The target was an addiction module antidote protein of the bacterial HigA family.

Target sequence: MWRTTMVTKTNAYPDVAIHPGEYLTEEIEARGISQKELARRMGRPLNAINEIINGKKSITAETALQLEEVMPEIPARFWLNLETDYQLTRALINKSTKAA

Starting nanobody, numbered sequentially along its chain: QVQLQESGGGLVQPGGSLRLSCAASGFTFSDYAMSWVRQAPGEGREWVSYIFPYSGLTYYADSVKGRFTIARDNVKNTLYLLMDSLKSDDTAVYYCAREARYSLGFGSLSNLDVWGQGTQVTVSS

All structures and binding outcomes described here were predicted by computation, and none was measured.

## Candidate 1: Phe106Gly + Ser108Tyr

Both mutations lay in CDR3, where Phe106 had grazed the target's Asp85 and Ser108 had brushed its Ala12, Tyr13 and Pro14. Tighter binding was computed for the pair, which became the running best. Gly106 only skimmed target Tyr13, but Tyr108 packed against target Tyr13, Pro14 and Asp85. The ring probably covered a surface that serine was too small to fill, although either mutation could have supplied the gain.

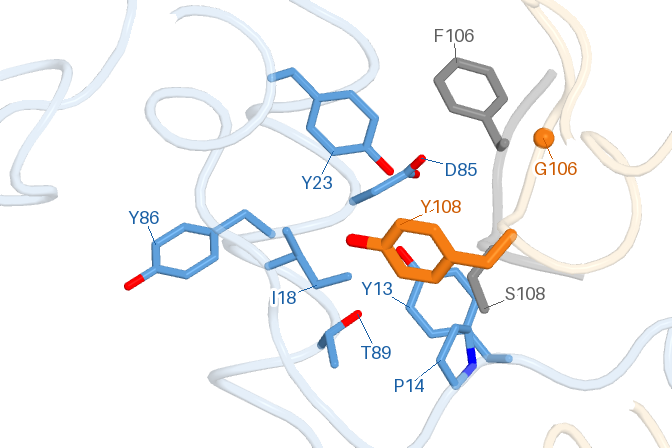
Phe106Gly + Ser108Tyr near target Tyr13, Pro14 and Asp85, with old side chains in gray, new ones in orange and target residues in blue. In every panel, a dashed line is a polar contact in that particular model; the text goes by what most predictions agree on, which may be fewer bonds.

## Candidate 2: Tyr54Arg + Glu99Lys

Tyr54 in CDR2 had rested on target Glu26 and Ala30, with a backbone hydrogen bond to the glutamate, while Glu99 in CDR3 had hydrogen-bonded to target Tyr23. The variant was predicted to bind less tightly than the running best and was dropped. Arg54 kept only the backbone bond, Lys99 found no lasting contact, and binder Tyr108 came off target Tyr13. Positive charge apparently did not repay these losses, even beside an acidic helix.

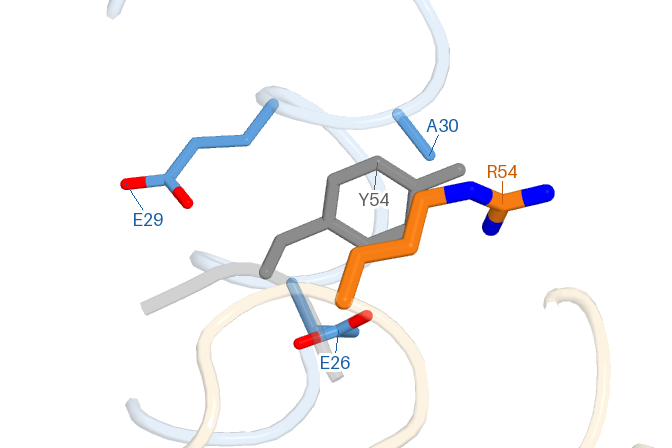
Tyr54Arg beside target Glu26, Glu29 and Ala30.

## Candidate 3: Tyr59Phe

Tyr59 in CDR2 had lain against target Val16 and Ile18. For predicted binding, removing its hydroxyl was about neutral, and the tyrosine stayed. Phe59 packed against target Ile18 and Glu22, while binder Phe52 lost contact with that isoleucine. The ring alone seemed sufficient here.

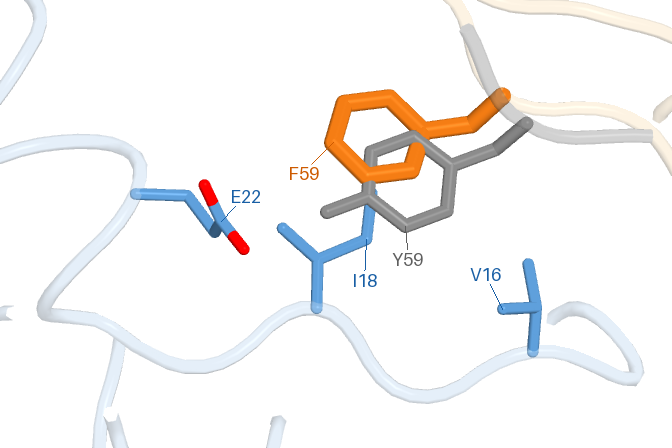
Tyr59Phe with target Val16, Ile18 and Glu22.

## Candidate 4: Tyr102Met

Tyr102 in CDR3 had hydrogen-bonded to target Glu27 and nestled against it and the target's Ile74 and Phe78. The variant showed far poorer predicted binding and was discarded. No reliable complex emerged, so its contacts could not be read. Flexible methionine lacks both the hydroxyl and the flat ring, and presumably suited this partly polar, partly hydrophobic site badly.

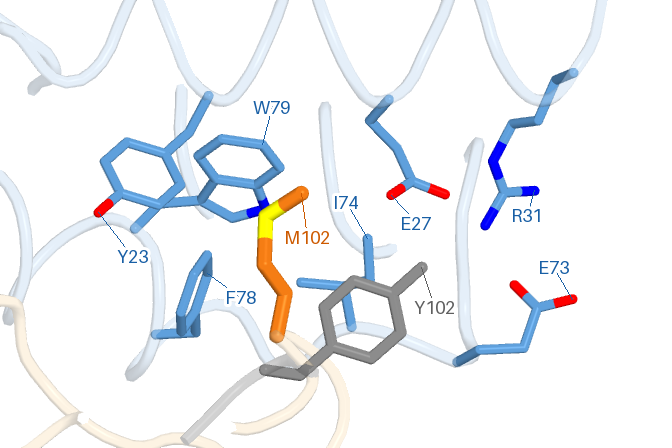
Tyr102Met with target Glu27, Ile74 and Phe78.

## Candidate 5: Phe52Leu + Tyr108Ser

Phe52 in CDR2 had sat among target Ile18, Glu22, Tyr23 and Glu26, and Tyr108 in CDR3 had covered target Tyr13, Pro14 and Asp85. The variant lost much of its predicted affinity and was not kept. It could not be placed on the target with confidence. Removing both rings probably stripped packing from separate patches, but the cost of each was not isolated.

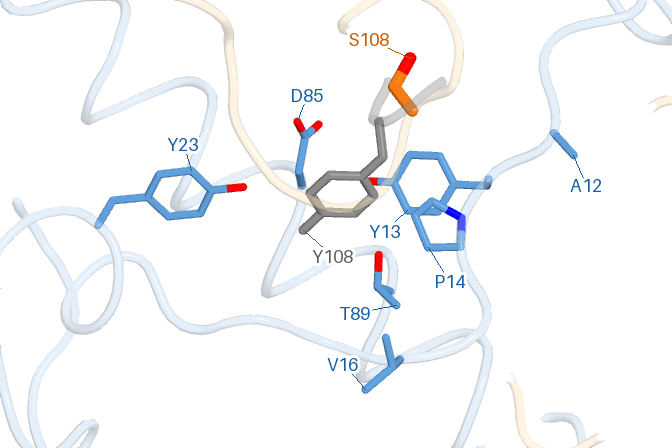
Tyr108Ser near target Tyr13, Pro14 and Asp85, with the variant laid onto the earlier design's pose.

## Candidate 6: Leu109Ala + Ser110Gln

In CDR3, Leu109 had leaned on target Ala12, and Ser110 had held no consistent contact. The variant was predicted to bind about as well as the running best, which stood. Ala109 met target Pro14, and Gln110 brushed target Lys9, Thr10, Tyr13 and Asp85. Binder Gly107 gained a backbone hydrogen bond to target Asp85, while binder Tyr108 traded target Tyr13 for Ile18. The gains and losses seemed to cancel.

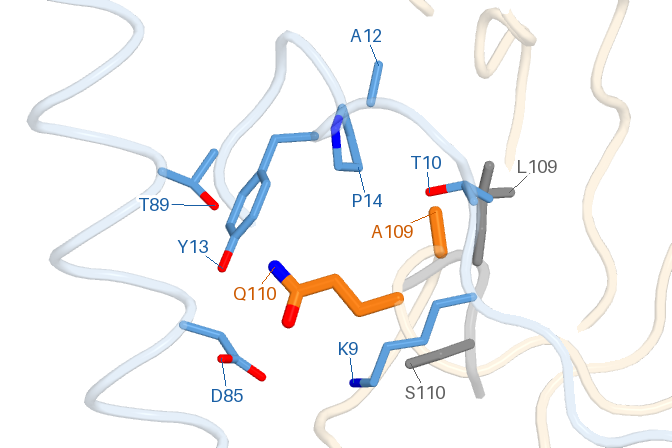
Leu109Ala + Ser110Gln with target Lys9, Thr10, Ala12, Tyr13, Pro14 and Asp85.

## Candidate 7: Arg101Thr

Arg101 in CDR3 had formed a salt bridge with target Glu27. Much weaker binding was computed for the mutation, so the arginine stayed. The variant had no dependable bound position. Threonine is short and uncharged, which made the missing charge pair the likeliest cause.

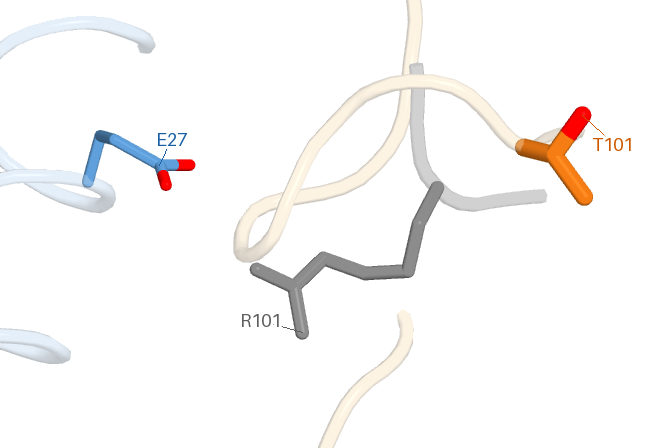
Arg101Thr beside target Glu27.

## Candidate 8: Leu109Asn

This mutation put a polar amide in place of the CDR3 leucine that had touched target Ala12. The modelled complex was about as tight as that of the running best, and the mutation was not adopted. Asn109 packed against target Pro14, and binder Gly107 made a backbone hydrogen bond to target Asp85. Binder Tyr108 left target Tyr13 for Ile18 and hydrogen-bonded to the backbone of target Val16. As in candidate 6, the loop appeared able to rearrange at little cost.

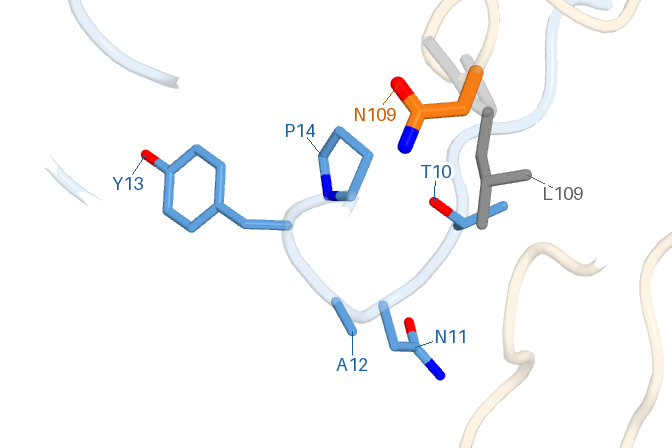
Leu109Asn with target Ala12, Tyr13 and Pro14.

## Candidate 9: Phe52Lys + Tyr54Met

In CDR2, Phe52 had contacted target Ile18, Glu22, Tyr23 and Glu26, and Tyr54 had engaged target Glu26 and Ala30. The pair was strongly detrimental to predicted binding and was rejected. No trustworthy arrangement of the complex was obtained. Although lysine might seem to complement the glutamates, the result suggested that this helix face preferred rings lying across its side chains. Neither mutation could be blamed alone.

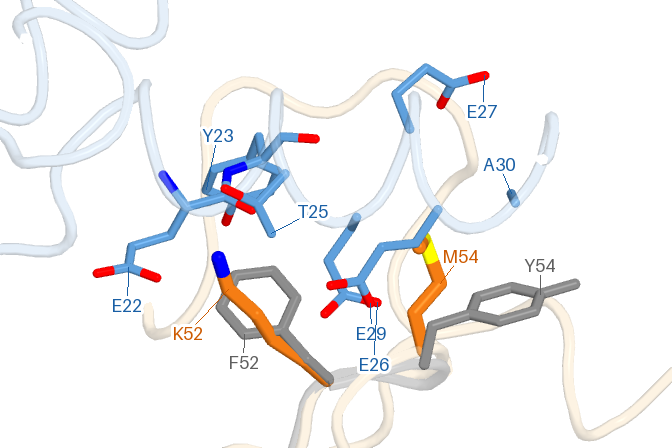
Phe52Lys + Tyr54Met near target Glu22, Tyr23, Glu26 and Ala30, with the variant laid onto the earlier design's pose.

## Candidate 10: Tyr54Arg + Tyr108Asp

Tyr54 in CDR2 had packed against target Glu26 and Ala30, and Tyr108 in CDR3 against target Tyr13, Pro14 and Asp85. The variant showed poorer computed binding and was set aside. Arg54 held a backbone bond to target Glu26 and touched Ala30, but Asp108 only grazed target Thr10, Asn11 and Ala12. The binder shifted: its Trp47 and Tyr50 moved onto target Tyr13, respectively losing packing with target Pro14 and a hydrogen bond to target Tyr23. Lost ring surface and repulsion from target Asp85 may both have contributed.

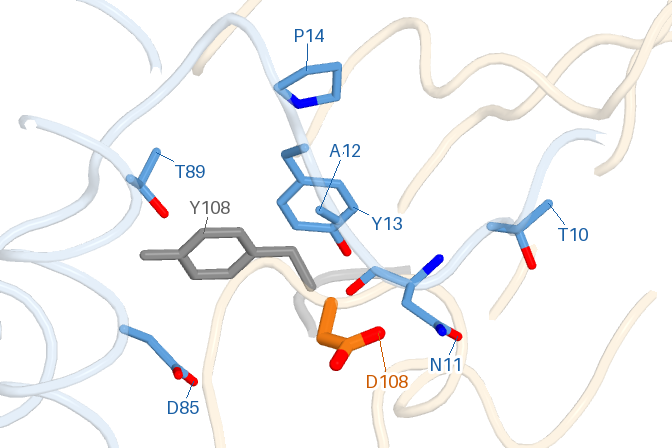
Tyr108Asp with target Thr10, Asn11, Ala12, Tyr13, Pro14 and Asp85.

## Candidate 11: Ser55Gly

Ser55 in CDR2 had hydrogen-bonded to target Glu26 through both backbone and side chain. The variant suffered a large loss of predicted affinity and was dropped. Its placement on the target was uncertain. Glycine removed the hydroxyl and may also have loosened the turn that presented the backbone to the glutamate.

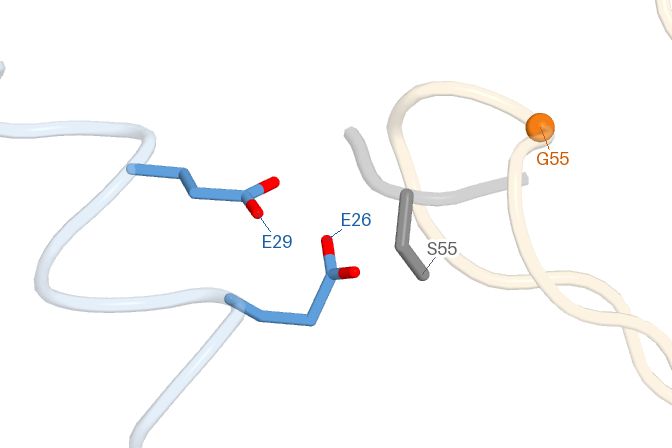
Ser55Gly near target Glu26 and Glu29, with the variant laid onto the earlier design's pose.

## Candidate 12: Gly105Ala

Gly105 in CDR3 had made only glancing contact with target Asn81. The variant was predicted to bind the target better and became the running best. Ala105 had no persistent target contact, so the contacts did not explain the gain. Its methyl group may have restrained the loop.

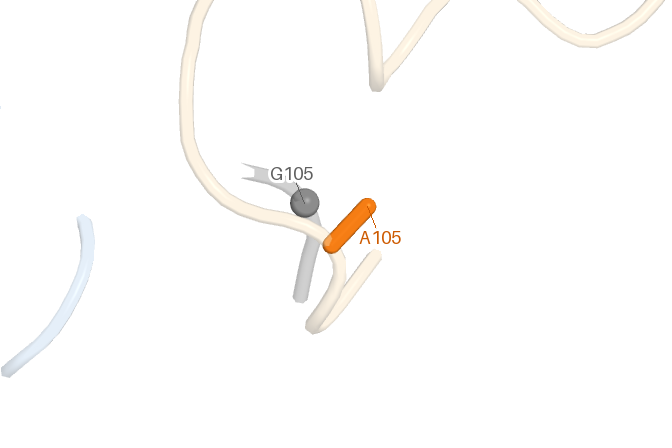
Gly105Ala, with no target residue close enough to be drawn.

## Candidate 13: Gly106Ala

The neighbouring CDR3 glycine had lightly touched target Asp85. Weaker binding was computed for Gly106Ala, and the glycine stayed. Ala106 brushed target Phe78, Leu82 and Asp85, while binder Tyr108 exchanged target Pro14 for Thr10. Even a methyl group here seemed to disturb the loop, consistent with the earlier gain when Phe106 was among the residues replaced.

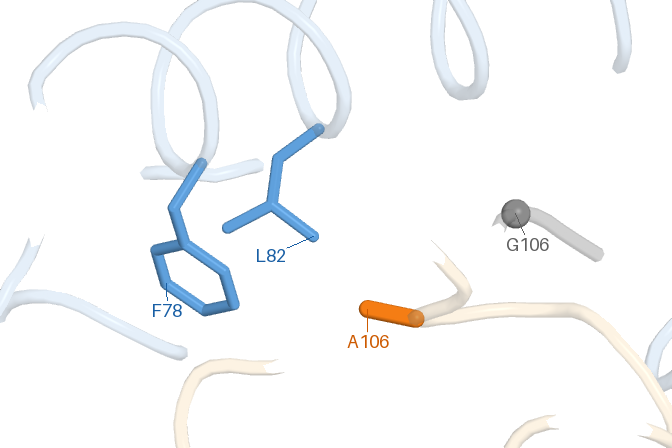
Gly106Ala near target Phe78 and Leu82, with the old binder laid onto the new pose.

## Candidate 14: Gly107Ser

Gly107 in CDR3 had made a backbone hydrogen bond to target Asp85. The variant was modelled as binding about as tightly as the running best and was not carried forward. Ser107 preserved the bond and added packing against the same aspartate. A bond made by the backbone could presumably tolerate a small side chain.

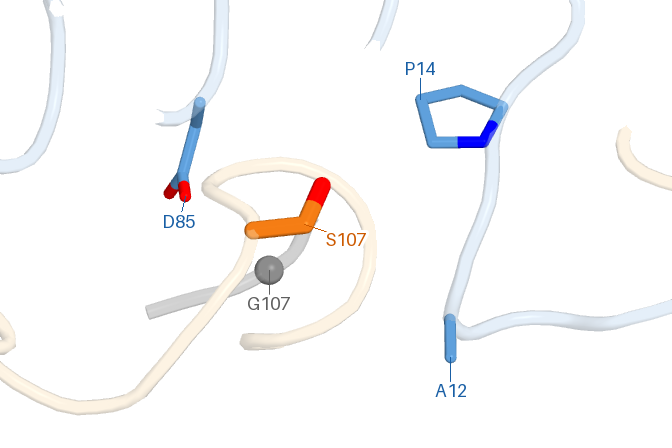
Gly107Ser with target Ala12, Pro14 and Asp85.

## Candidate 15: Pro53His + Tyr54Gly

In CDR2, Pro53 had skimmed target Glu26, while Tyr54 had bonded to it through the backbone and rested on target Ala30. The pair was detrimental to predicted binding and was discarded. His53 still only skimmed the glutamate, and Gly54 kept the bond without the packing. Binder Tyr50 and Phe52 both came off target Ile18. Removing a rigid proline and adding a glycine may have slackened the wider loop.

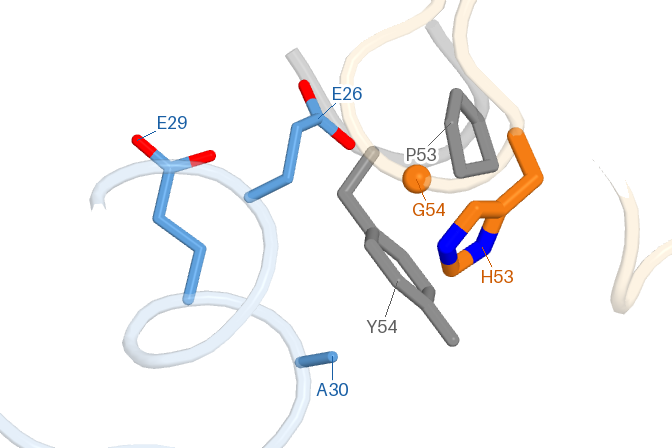
Pro53His + Tyr54Gly beside target Glu26, Glu29 and Ala30.

## Candidate 16: Gly106Asp

Gly106 in CDR3 had been just within reach of target Asp85. The variant showed far poorer predicted binding and was rejected. No convincing bound structure resulted. Aspartate probably added charge repulsion at a position where even alanine had been unfavorable.

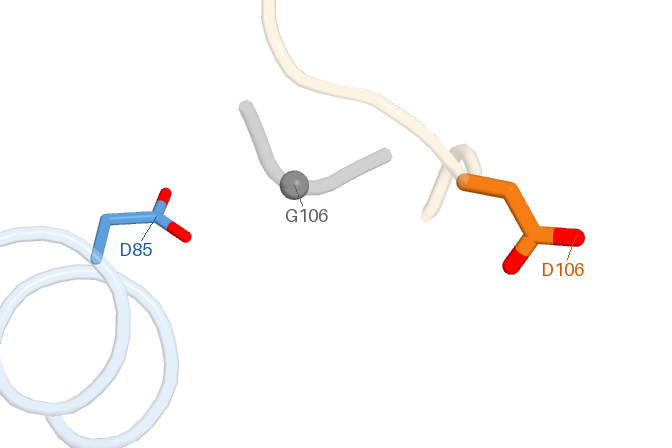
Gly106Asp near target Asp85, with the variant laid onto the earlier design's pose.

## Candidate 17: Leu57Lys

Leu57 in CDR2 had scarcely reached target Glu22. The variant gained predicted affinity and became the running best. Lys57 packed along that glutamate and formed a salt bridge with it, and binder Tyr108 picked up packing against target Asp85. The charge probably helped because it had a partner in reach and replaced a residue that contributed little contact.

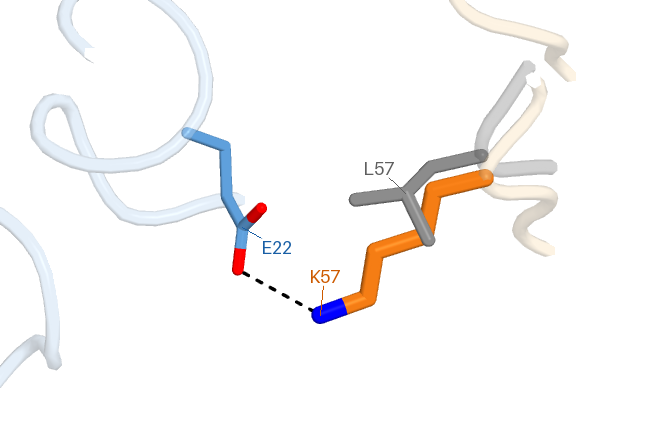
Leu57Lys beside target Glu22.

## Candidate 18: Tyr102Val

Tyr102 in CDR3 had bridged target Glu27, Ile74 and Phe78, hydrogen-bonding to the glutamate. The variant was predicted to bind the target worse, and the tyrosine stayed. Val102 packed against target Pro75 and Phe78 but no longer reached Glu27 or Ile74, and binder Tyr108 lost its packing with target Asp85. As with methionine, hydrophobicity alone seemed insufficient.

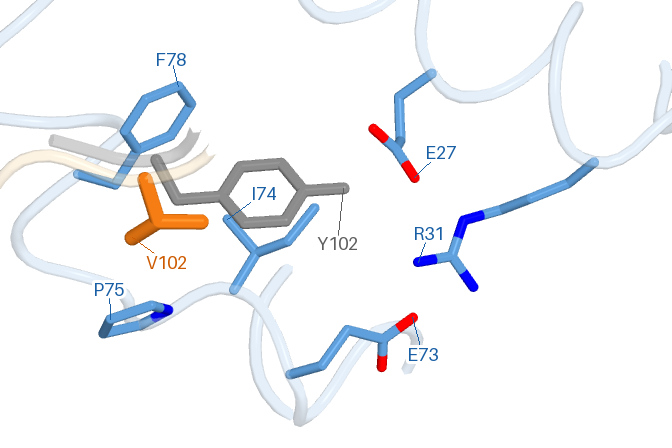
Tyr102Val with target Glu27, Ile74, Pro75 and Phe78.

## The resulting design

The best design was candidate 17, carrying Leu57Lys + Gly105Ala + Phe106Gly + Ser108Tyr. It was predicted to bind far better than the starting nanobody, with a confidently modelled interface.

Final sequence: QVQLQESGGGLVQPGGSLRLSCAASGFTFSDYAMSWVRQAPGEGREWVSYIFPYSGKTYYADSVKGRFTIARDNVKNTLYLLMDSLKSDDTAVYYCAREARYSLAGGYLSNLDVWGQGTQVTVSS

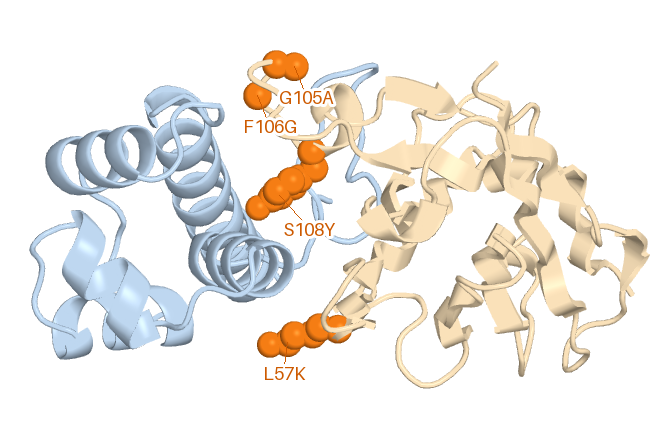
The whole final complex, with the target in pale blue, the binder in pale orange and the side chains that differ from the start as orange spheres.

## What the target favored

Along the target's acidic helix, the predictions favored a specific partner for each contacted glutamate: binder Lys57 for target Glu22, binder Ser55 for target Glu26, and binder Arg101 and Tyr102 for target Glu27. Single mutations supported each choice. Tyr102 also reached target Ile74 and Phe78, and neither methionine nor valine could stand in for it.

The predictions also favored keeping rings at binder positions 52 and 54, against that helix, and at 108, against target Tyr13, Pro14 and Asp85, although this evidence came only from paired mutations. Either tyrosine or phenylalanine served at 59. Binder Trp47, Tyr50, Glu99 and Leu104 made further contacts but were never varied alone. Within CDR3, alanine was preferred at 105 and glycine at 106, while 107, 109 and 110 tolerated the substitutions tried.

The predictions argued against removing the interface rings or the partners of the target's glutamates, against adding positive charge at the expense of existing contacts, and against a side chain at binder position 106, especially an acidic one so near target Asp85.